# Reading a nanobody interface on a nitroreductase, one mutation at a time

How does a small binding domain hold a surface that is greasy in one place and charged in the next? This patch of the target offers Trp13, Phe14, Phe30 and Phe69, which favor apolar partners. Threaded between them are basic residues such as Arg10, Arg12 and Arg16, and acidic ones such as Glu53, Glu124 and Glu131. A good binder has to match each neighborhood with the right kind of side chain.

The target is a nitroreductase from Actinomycetes, possibly one domain of it. The binder is a nanobody, numbered sequentially along the chain shown. Every structure and every change in binding described here is computed, not measured.

Target: MTSIGARALRTRWFVRSPIPLFRAGLGFLFGGRLLLLQHTGRKSGEPRYVALETVERPDLNRVIIASGFGRSSQWFRNLQADPRCRVWIGFDRDRPATARVLTPQESVAVLDRYRREHPKAYAELAGVIEESTGLPIDQIPYLELTLDR

Starting nanobody: QVQLQESGGGLVQAGDSLRLSCAASGRTSRIYGMGWFRQAPGKEREFVAGIILSVGLTHYADFVKGRFTISRDNVKNTVYLQMNSLKPEDTAVYYCAAIILPGDGDGDNYLAYWGQGTQVTVSS

Folding the sequences together gives this model.
């Protein structure tokens, strides 16, 4: 028996519940698999927050993320308008960062490494992306966040 | 890709307790949280309780706070809803949901898998 499917609901708590934990400095409880991103609303100019899964952490100052709902997500569009952002990941709190959208070639390289090093995780992520967007894992945007030293 | 199996529903008297279980199987490594929702005939499905699996943080709808407790067993990929002091108003089909967090489109959207539901009936 399979699940009934995806549905928008009025339970904002699930989506927003990690935000206060990260802002209080408890982000390390997610072990680097989840980060908090502060981005600037492109129309309002106000800070906005989203919790995102990490795809790869190449080093202490770089993190790769994916727009799992595709190019229409508000945080992705906001970062295209203003790439300056702030990141909470692991023990890092409120680190200034700059976002850069990966080229298709760079995205393929990230995905090749991910598939090779973590084949089961790759298959699961590909399934989640396909269910959320209807797209193959290589056709959603990937971004590199570079944290200031 | 995730299958959810609810159990533990039934017919009880007002004031009684029930414990619902929901076991997740399949591609469970991406599940961020799990929760319980309920739907009475002719009404919208409404949130009851939720838990973030990795940290154990819980949240309850106002109407059930103090009477229900959600808990988890991460080894079994199972969550439980202990329902105490049941009232006829709690009569509903109770659905388990597994919440995937691949990123947000508007900050309020998420991907969820749903169970088939288990009937809870509380007679007066």
């Amino acid at each position: 028996m399979t699940s009934i499917g995806a549905r928008a609901l009025r339970t904002r708590w699930f989506v927003r519940s990690p935000i206060p934990l990260f802002r209080a400095g408890l982000g390390f409880l997610f072990g680097g698999r989840l980060l908090l991103l502060q981005h600037t609303g492109r129309k309002s100019g106000e800070p906005r927050y989203v919790a995102l899964e990490t795809v790869e952490r190449p080093d202490l100052n770089r993190v790769i993320i994916a727009s799992g709902f595709g190019r229409s997500s508000q945080w992705f569009r906001n970062l295209q308008a203003d790439p300056r952002c702030r990141v909470w990941i692991g023990f890092d709190r409120d680190r200034p960062a700059t976002a850069r959208v990966l080229t298709p070639q760079e995205s393929v390289a990230v995905l090749d490494r991910y598939r090779r090093e973590h084949p089961k995780a790759y298959a699961e992520l590909a399934g989640v992306i396909e269910e959320s967007t209807g797209l193959p894992i290589d056709q959603i945007p990937y971004l590199e966040l570079t944290l200031d030293r | 890709q995730v299958q959810l199996q609810e159990s533990g529903g039934g017919l009880v008297q007002a004031g009684d307790s029930l414990r619902l279980s929901c076991a997740a199987s399949g591609r469970t490594s991406r599940i961020y949280g799990m929760g319980w929702f309920r739907q009475a005939p002719g009404k919208e499905r409404e949130f009851v309780a939720g838990i973030i699996l990795s940290v154990g943080l819980t949240h309850y709808a106002d109407f059930v706070k103090g009477r229900f407790t959600i808990s988890r067993d991460n080894v079994k990929n199972t969550v439980y809803l202990q329902m105490n002091s049941l009232k006829p108003e709690d009569t509903a089909v109770y659905y388990c949901a597994a919440i995937i967090l691949p990123g947000d489109g508007d900050g309020d959207n998420y991907l969820a898998y749903w169970g088939q539901g288990t009937q809870v009936t509380v007679s007066s």

Each design below is compared with the parent sequence, the best one so far. At first, that is the starting nanobody.

## 1. I52R and L57M

Both mutations sit in CDR2, where the binder's Ile52 and Leu57 pack against the target's Trp13. I52R swaps an apolar side chain for a charged one, while L57M stays apolar.

Predicted affinity decreases, and the parent sequence stays. The model gives no reliable placement for the new side chains. A charge pressed against Trp13's apolar surface may be part of the problem, but the two mutations can't be separated.

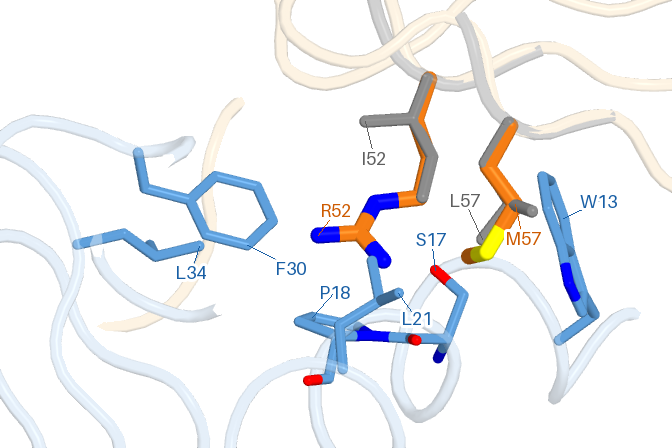
I52R and L57M laid onto the parent's pose, with the old side chains in gray, the new ones in orange and target residues including Trp13, Leu21 and Phe30 in blue. Here and below, any dashes link polar atoms that lie close in one sampled model; the text goes by what most predictions agree on, which may be fewer bonds.

## 2. R30M and Y110F

Arg30, in CDR1, forms a salt bridge with the target's Glu53, hydrogen bonds to Tyr114 and the backbone of Ala121, and packs on Leu125 and Val128. Tyr110, in CDR3, packs on Leu9 and Val15. R30M removes a charge; Y110F removes a hydroxyl.

The pair is predicted to be harmful, so neither mutation is kept. The new contacts can't be read with confidence. Methionine has no charge to offer Glu53, which probably costs something, though Y110F may contribute too.

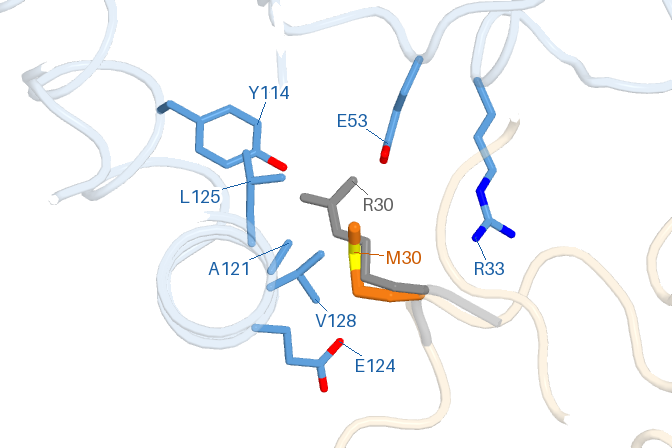
R30M, shown with target residues including Glu53, Tyr114, Ala121 and Val128.

## 3. T58A and G105R

Thr58, in CDR2, only grazes the target's Trp13. Gly105, in CDR3, has no steady contact at all. The mutations trim the first and put a long, charged side chain at the second.

Predicted affinity is lower than the parent's, and both changes are dropped. With so little contact beforehand and no dependable pose afterward, the contacts don't explain the loss.

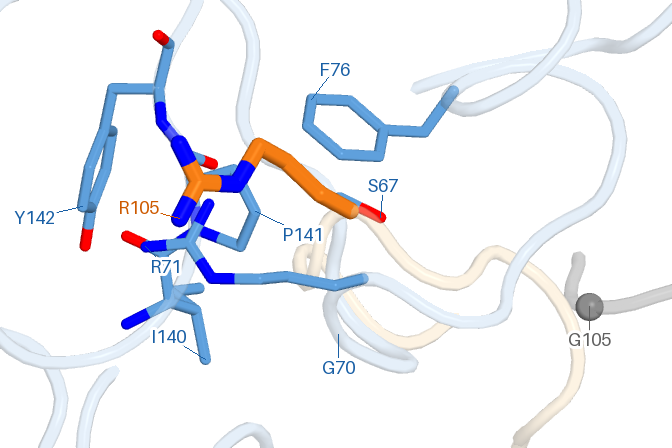
G105R laid onto the parent's pose, with target residues including Arg71, Phe76 and Tyr142.

## 4. R30K and I51L

Here Arg30, with its salt bridge to Glu53 and its hydrogen bonds, becomes another basic residue. Alongside it, Ile51 in CDR2, which lightly brushes the target's Trp13 and Phe14, becomes leucine.

This combination is expected to reduce affinity, and the parent sequence is unchanged. Where the new side chains settle is uncertain. Lysine keeps the positive charge but has fewer hydrogen-bonding groups than arginine, so charge alone may not be enough at position 30. I51L could also play a part.

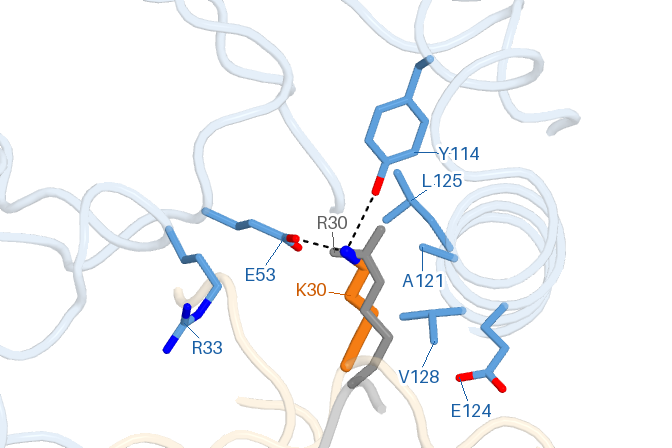
R30K, shown with target residues including Glu53, Tyr114, Ala121 and Leu125.

## 5. G35D and L101E

Gly35, in CDR1, sits lightly against the target's Phe14, and Leu101, in CDR3, lightly against Glu53. Both mutations introduce a negative charge.

Predicted affinity falls, and neither is carried forward. No trustworthy pose emerges. Glu101 would bring a negative charge near the target's own Glu53, a likely source of repulsion, but G35D was changed at the same time.

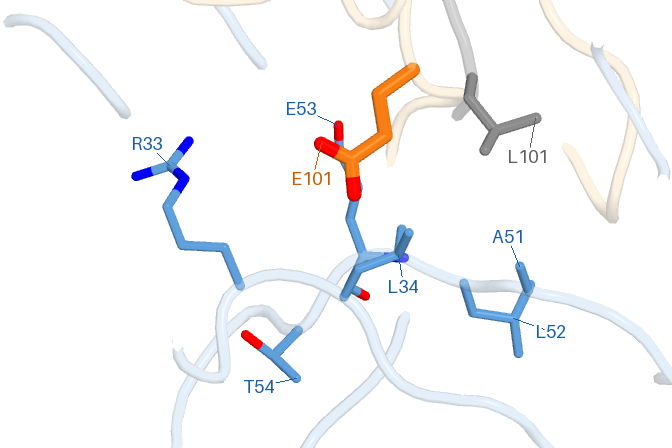
L101E laid onto the parent's pose, with target residues including Leu34, Ala51 and Glu53.

## 6. Y113L

Tyr113, in CDR3, packs on the target's Ser3 and Glu131 and also hydrogen bonds to Glu131. Y113L, made alone, keeps some bulk but removes the ring and hydroxyl.

The mutation is predicted to be harmful, so Tyr113 stays. Its replacement has no clear modelled position. Leucine's side chain cannot hydrogen bond to Glu131, which plausibly accounts for some of the loss.

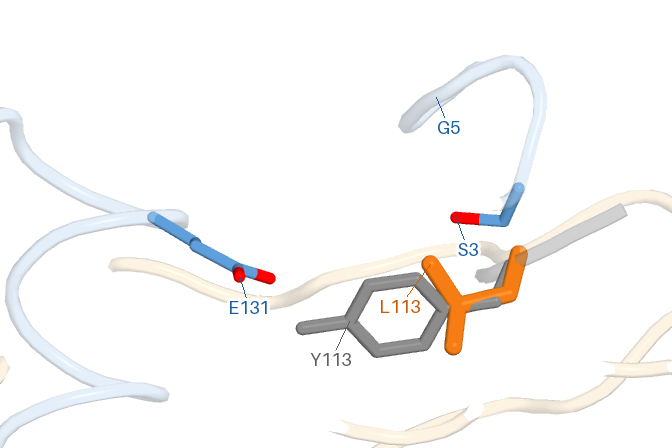
Y113L laid onto the parent's pose, with the target's Ser3, Gly5 and Glu131.

## 7. I51R and D108G

Ile51 again has only light contact with Trp13 and Phe14. Asp108, in CDR3, packs on the target's Arg12 and forms a salt bridge with it. The mutations add a positive charge at 51 and strip the side chain at 108.

Affinity is predicted to drop, and both residues revert. The model can't place the variant confidently. Taking a negative charge away from Arg12 may hurt, though the effect of I51R is mixed in.

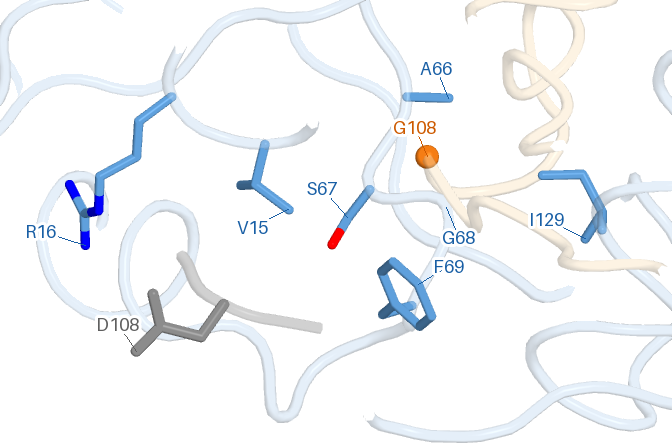
D108G laid onto the parent's pose, with target residues including Val15, Arg16 and Phe69.

## 8. L111D

Leu111, in CDR3, packs on the target's Ala6 and Val128. L111D, a single mutation, puts a charged side chain there instead.

Predicted affinity is again lower, and Leu111 remains. The new contacts are unresolved, but a charge is a poor match for two apolar neighbors, which is the likely reason.

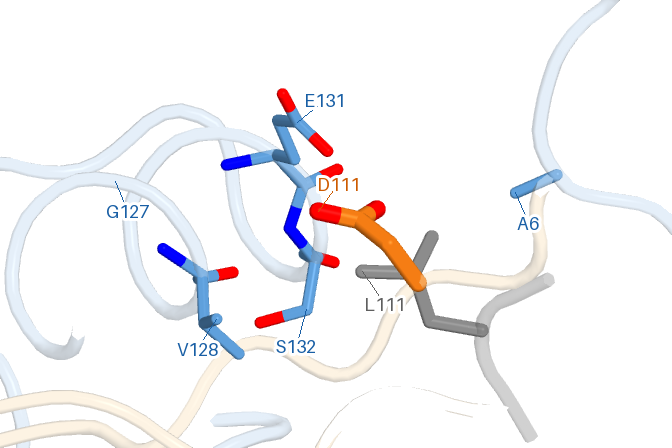
L111D laid onto the parent's pose, with target residues including Ala6, Val128 and Glu131.

## 9. P102L and N109K

Both residues are in CDR3 and touch the target only lightly: Pro102 at Phe69, and Asn109 at Ala8, Val15 and Phe69. P102L offers a flexible apolar side chain; N109K offers a long basic one.

Predicted affinity increases greatly, and Leu102 and Lys109 both enter the parent sequence. Leu102 now packs on Phe69 and Val128, and Lys109 packs on Phe69, while Asp108 no longer packs on Arg12. Fuller contact around Phe69 probably helps, but the pair doesn't show which mutation matters more.

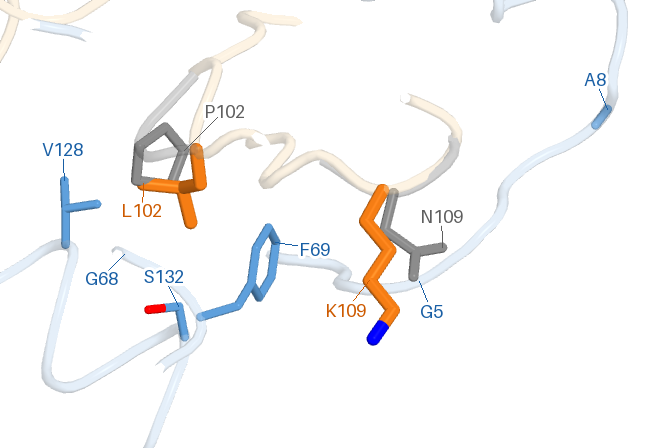
P102L and N109K, shown with target residues including Phe69, Val128 and Ala8.

## 10. Y32L and D108E

Tyr32, in CDR1, hydrogen bonds to the target's Ser17 and packs on Pro18 and Leu34. In the new parent, Asp108 makes only slight contact with Gly5, Ala6, Arg7 and Val15. Y32L removes an aromatic ring and hydroxyl; D108E lengthens an acid.

A large loss of affinity is predicted, and neither mutation is kept. The altered residues have no reliable pose. Leucine cannot replace tyrosine's hydrogen bond to Ser17, one possible cause, but D108E can't be cleared.

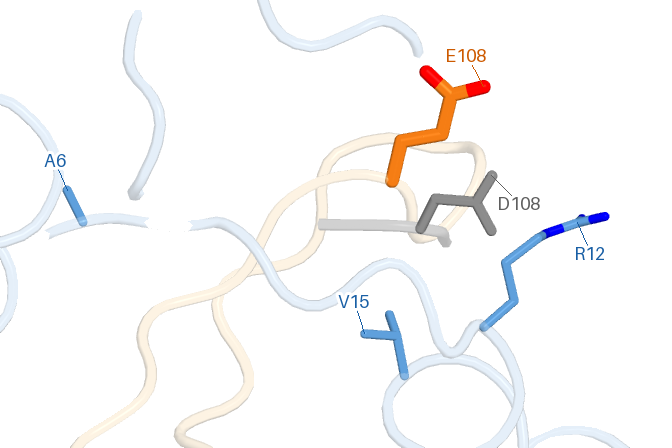
D108E, shown with the target's Ala6, Arg12 and Val15.

## 11. R27K and I100L

Arg27, in CDR1, packs on the target's Glu124. Ile100, in CDR3, packs on Val128. Each mutation keeps the character of the residue: basic for basic, apolar for apolar.

The change is predicted to be harmless, with affinity about the same, and the parent sequence stays as it was. Lys27 still packs on Glu124 and Leu100 on Val128. That preserved chemistry probably explains the flat result.

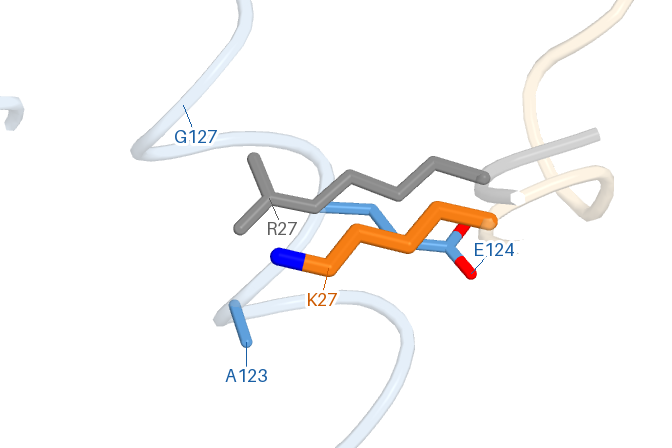
R27K, shown with the target's Ala123, Glu124 and Gly127.

## 12. Y110Q

Tyr110 now hydrogen bonds to the target's Thr11 and packs on Val15. Y110Q, made alone, replaces the aromatic ring with a smaller polar side chain.

The mutation is expected to enhance affinity, and Gln110 joins the parent sequence. It still packs on Val15 but loses the bond to Thr11, so its own contacts don't explain the gain. Elsewhere, Phe47 packs on Phe14, Leu101 packs on Leu34, and the backbone of Gly103 hydrogen bonds to Trp75; these may contribute.

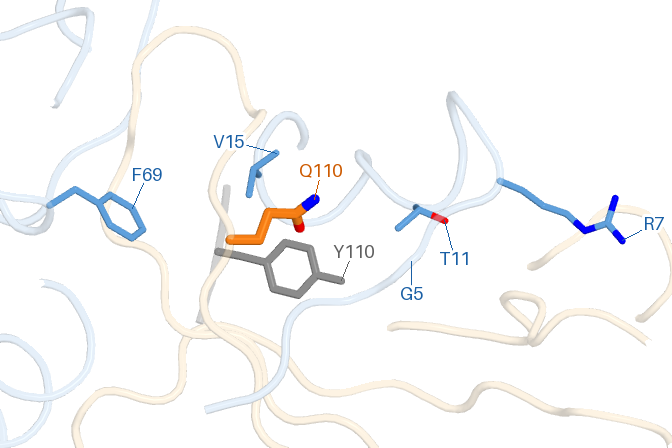
Y110Q, shown with target residues including Thr11, Val15 and Phe69.

## 13. R30N

Position 30 returns, this time alone. Arg30 holds its salt bridge with the target's Glu53, hydrogen bonds to Tyr114, and packs on Glu124, Leu125 and Val128. R30N is shorter and uncharged.

Predicted affinity is much lower, and Arg30 stays. Asn30 hydrogen bonds to the backbone of Ala121 and packs on Leu125, but the salt bridge is gone, probably an important part of the loss. Ser29 also loses its hydrogen bond to Glu124.

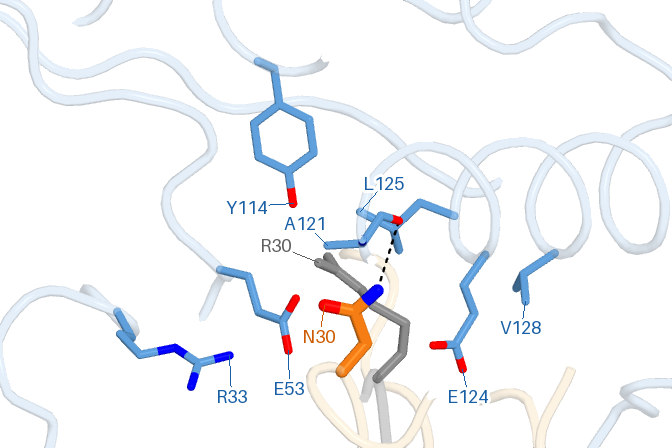
R30N, shown with target residues including Glu53, Tyr114, Ala121 and Leu125.

## 14. G103T and D106E

In CDR3, the backbones of Gly103 and Asp106 hydrogen bond to the target's Trp75 and Arg12, respectively. G103T adds a side chain; D106E extends an acidic one.

Predicted affinity decreases, and both mutations are set aside. Thr103 keeps the Trp75 bond and packs on Val15, while Glu106 gains a salt bridge with Arg48. Yet Leu102 stops packing on Val128 and Leu101 on Val15. Those lost apolar contacts may outweigh the new charge pairing, though the contacts don't settle it.

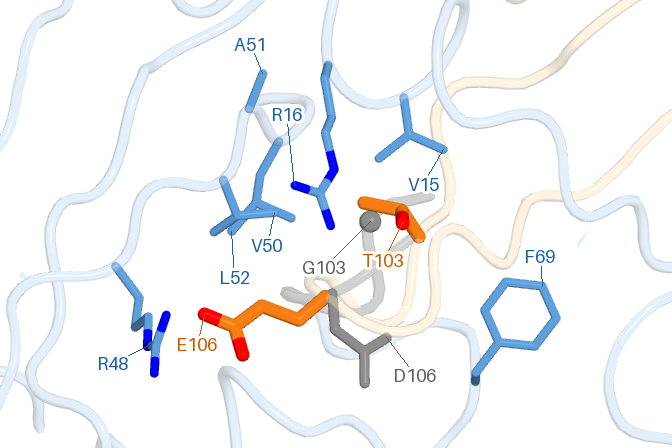
G103T and D106E, shown with target residues including Val15, Arg16, Arg48 and Phe69.

## 15. V55I and D104A

Val55, in CDR2, packs on the target's Leu29 and Phe30. Asp104, in CDR3, packs on Phe69 and hydrogen bonds to Gln74's backbone through both its side chain and its own backbone. V55I adds a little apolar bulk; D104A removes a charge.

Predicted affinity is higher, and Ile55 and Ala104 are both adopted. Ile55 keeps the same neighbors, and Ala104 still packs on Phe69 but loses both bonds to Gln74. Less charge beside Phe69 may help, though the pair leaves credit undivided.

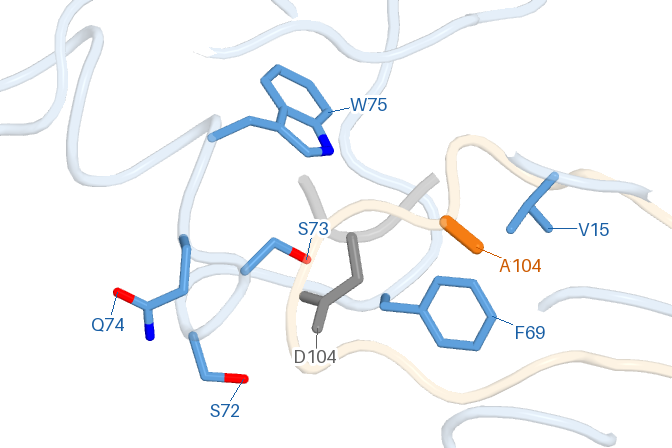
D104A, shown with target residues including Phe69, Ser73, Gln74 and Trp75.

## The best design and what this target wants

The last design is the best overall, with a large predicted gain over the starting nanobody. It carries V55I, P102L, D104A, N109K and Y110Q.

Final nanobody: QVQLQESGGGLVQAGDSLRLSCAASGRTSRIYGMGWFRQAPGKEREFVAGIILSIGLTHYADFVKGRFTISRDNVKNTVYLQMNSLKPEDTAVYYCAAIILLGAGDGDKQLAYWGQGTQVTVSS

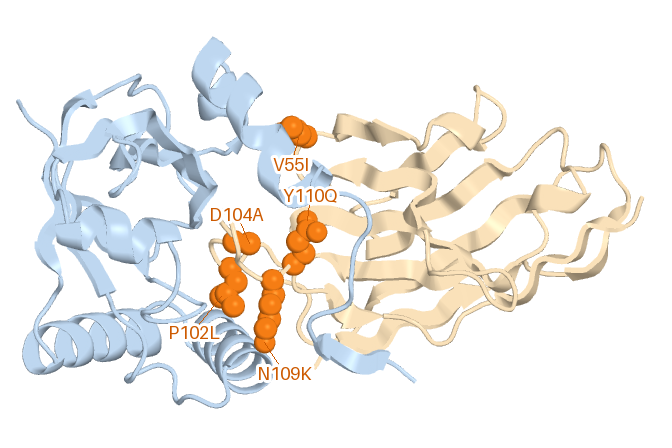
The whole final complex, with the target in pale blue, the binder in pale orange and the side chains that differ from the start as orange spheres.

The predictions favor arginine at position 30, facing the target's Glu53. Asparagine alone is much worse, and methionine and lysine both appear in weaker pairs. Position 27 seems more tolerant: lysine, tested beside I100L, changes little near Glu124.

Apolar side chains suit positions 52, 55 and 57, around Trp13, Leu29 and Phe30, and positions 101, 102 and 111 in CDR3. The evidence is cleanest at 111, where aspartate alone is harmful; elsewhere, the mutations came in pairs. Position 104 may also prefer a small, uncharged residue beside Phe69.

Polar groups still have their places. Tyrosine is favored at 113, next to Glu131, and glutamine at 110, although its contacts don't say why. Tyr32 and Asp108 look worth keeping, but both were tested only in combinations. Lys109 comes with a large gain shared with Leu102.

What to avoid, on these predictions, is charge placed against apolar surface, a negative charge near Glu53, and the loss of Arg30. A new salt bridge is no guarantee either: the design that gains one with Arg48 is still predicted to bind less well.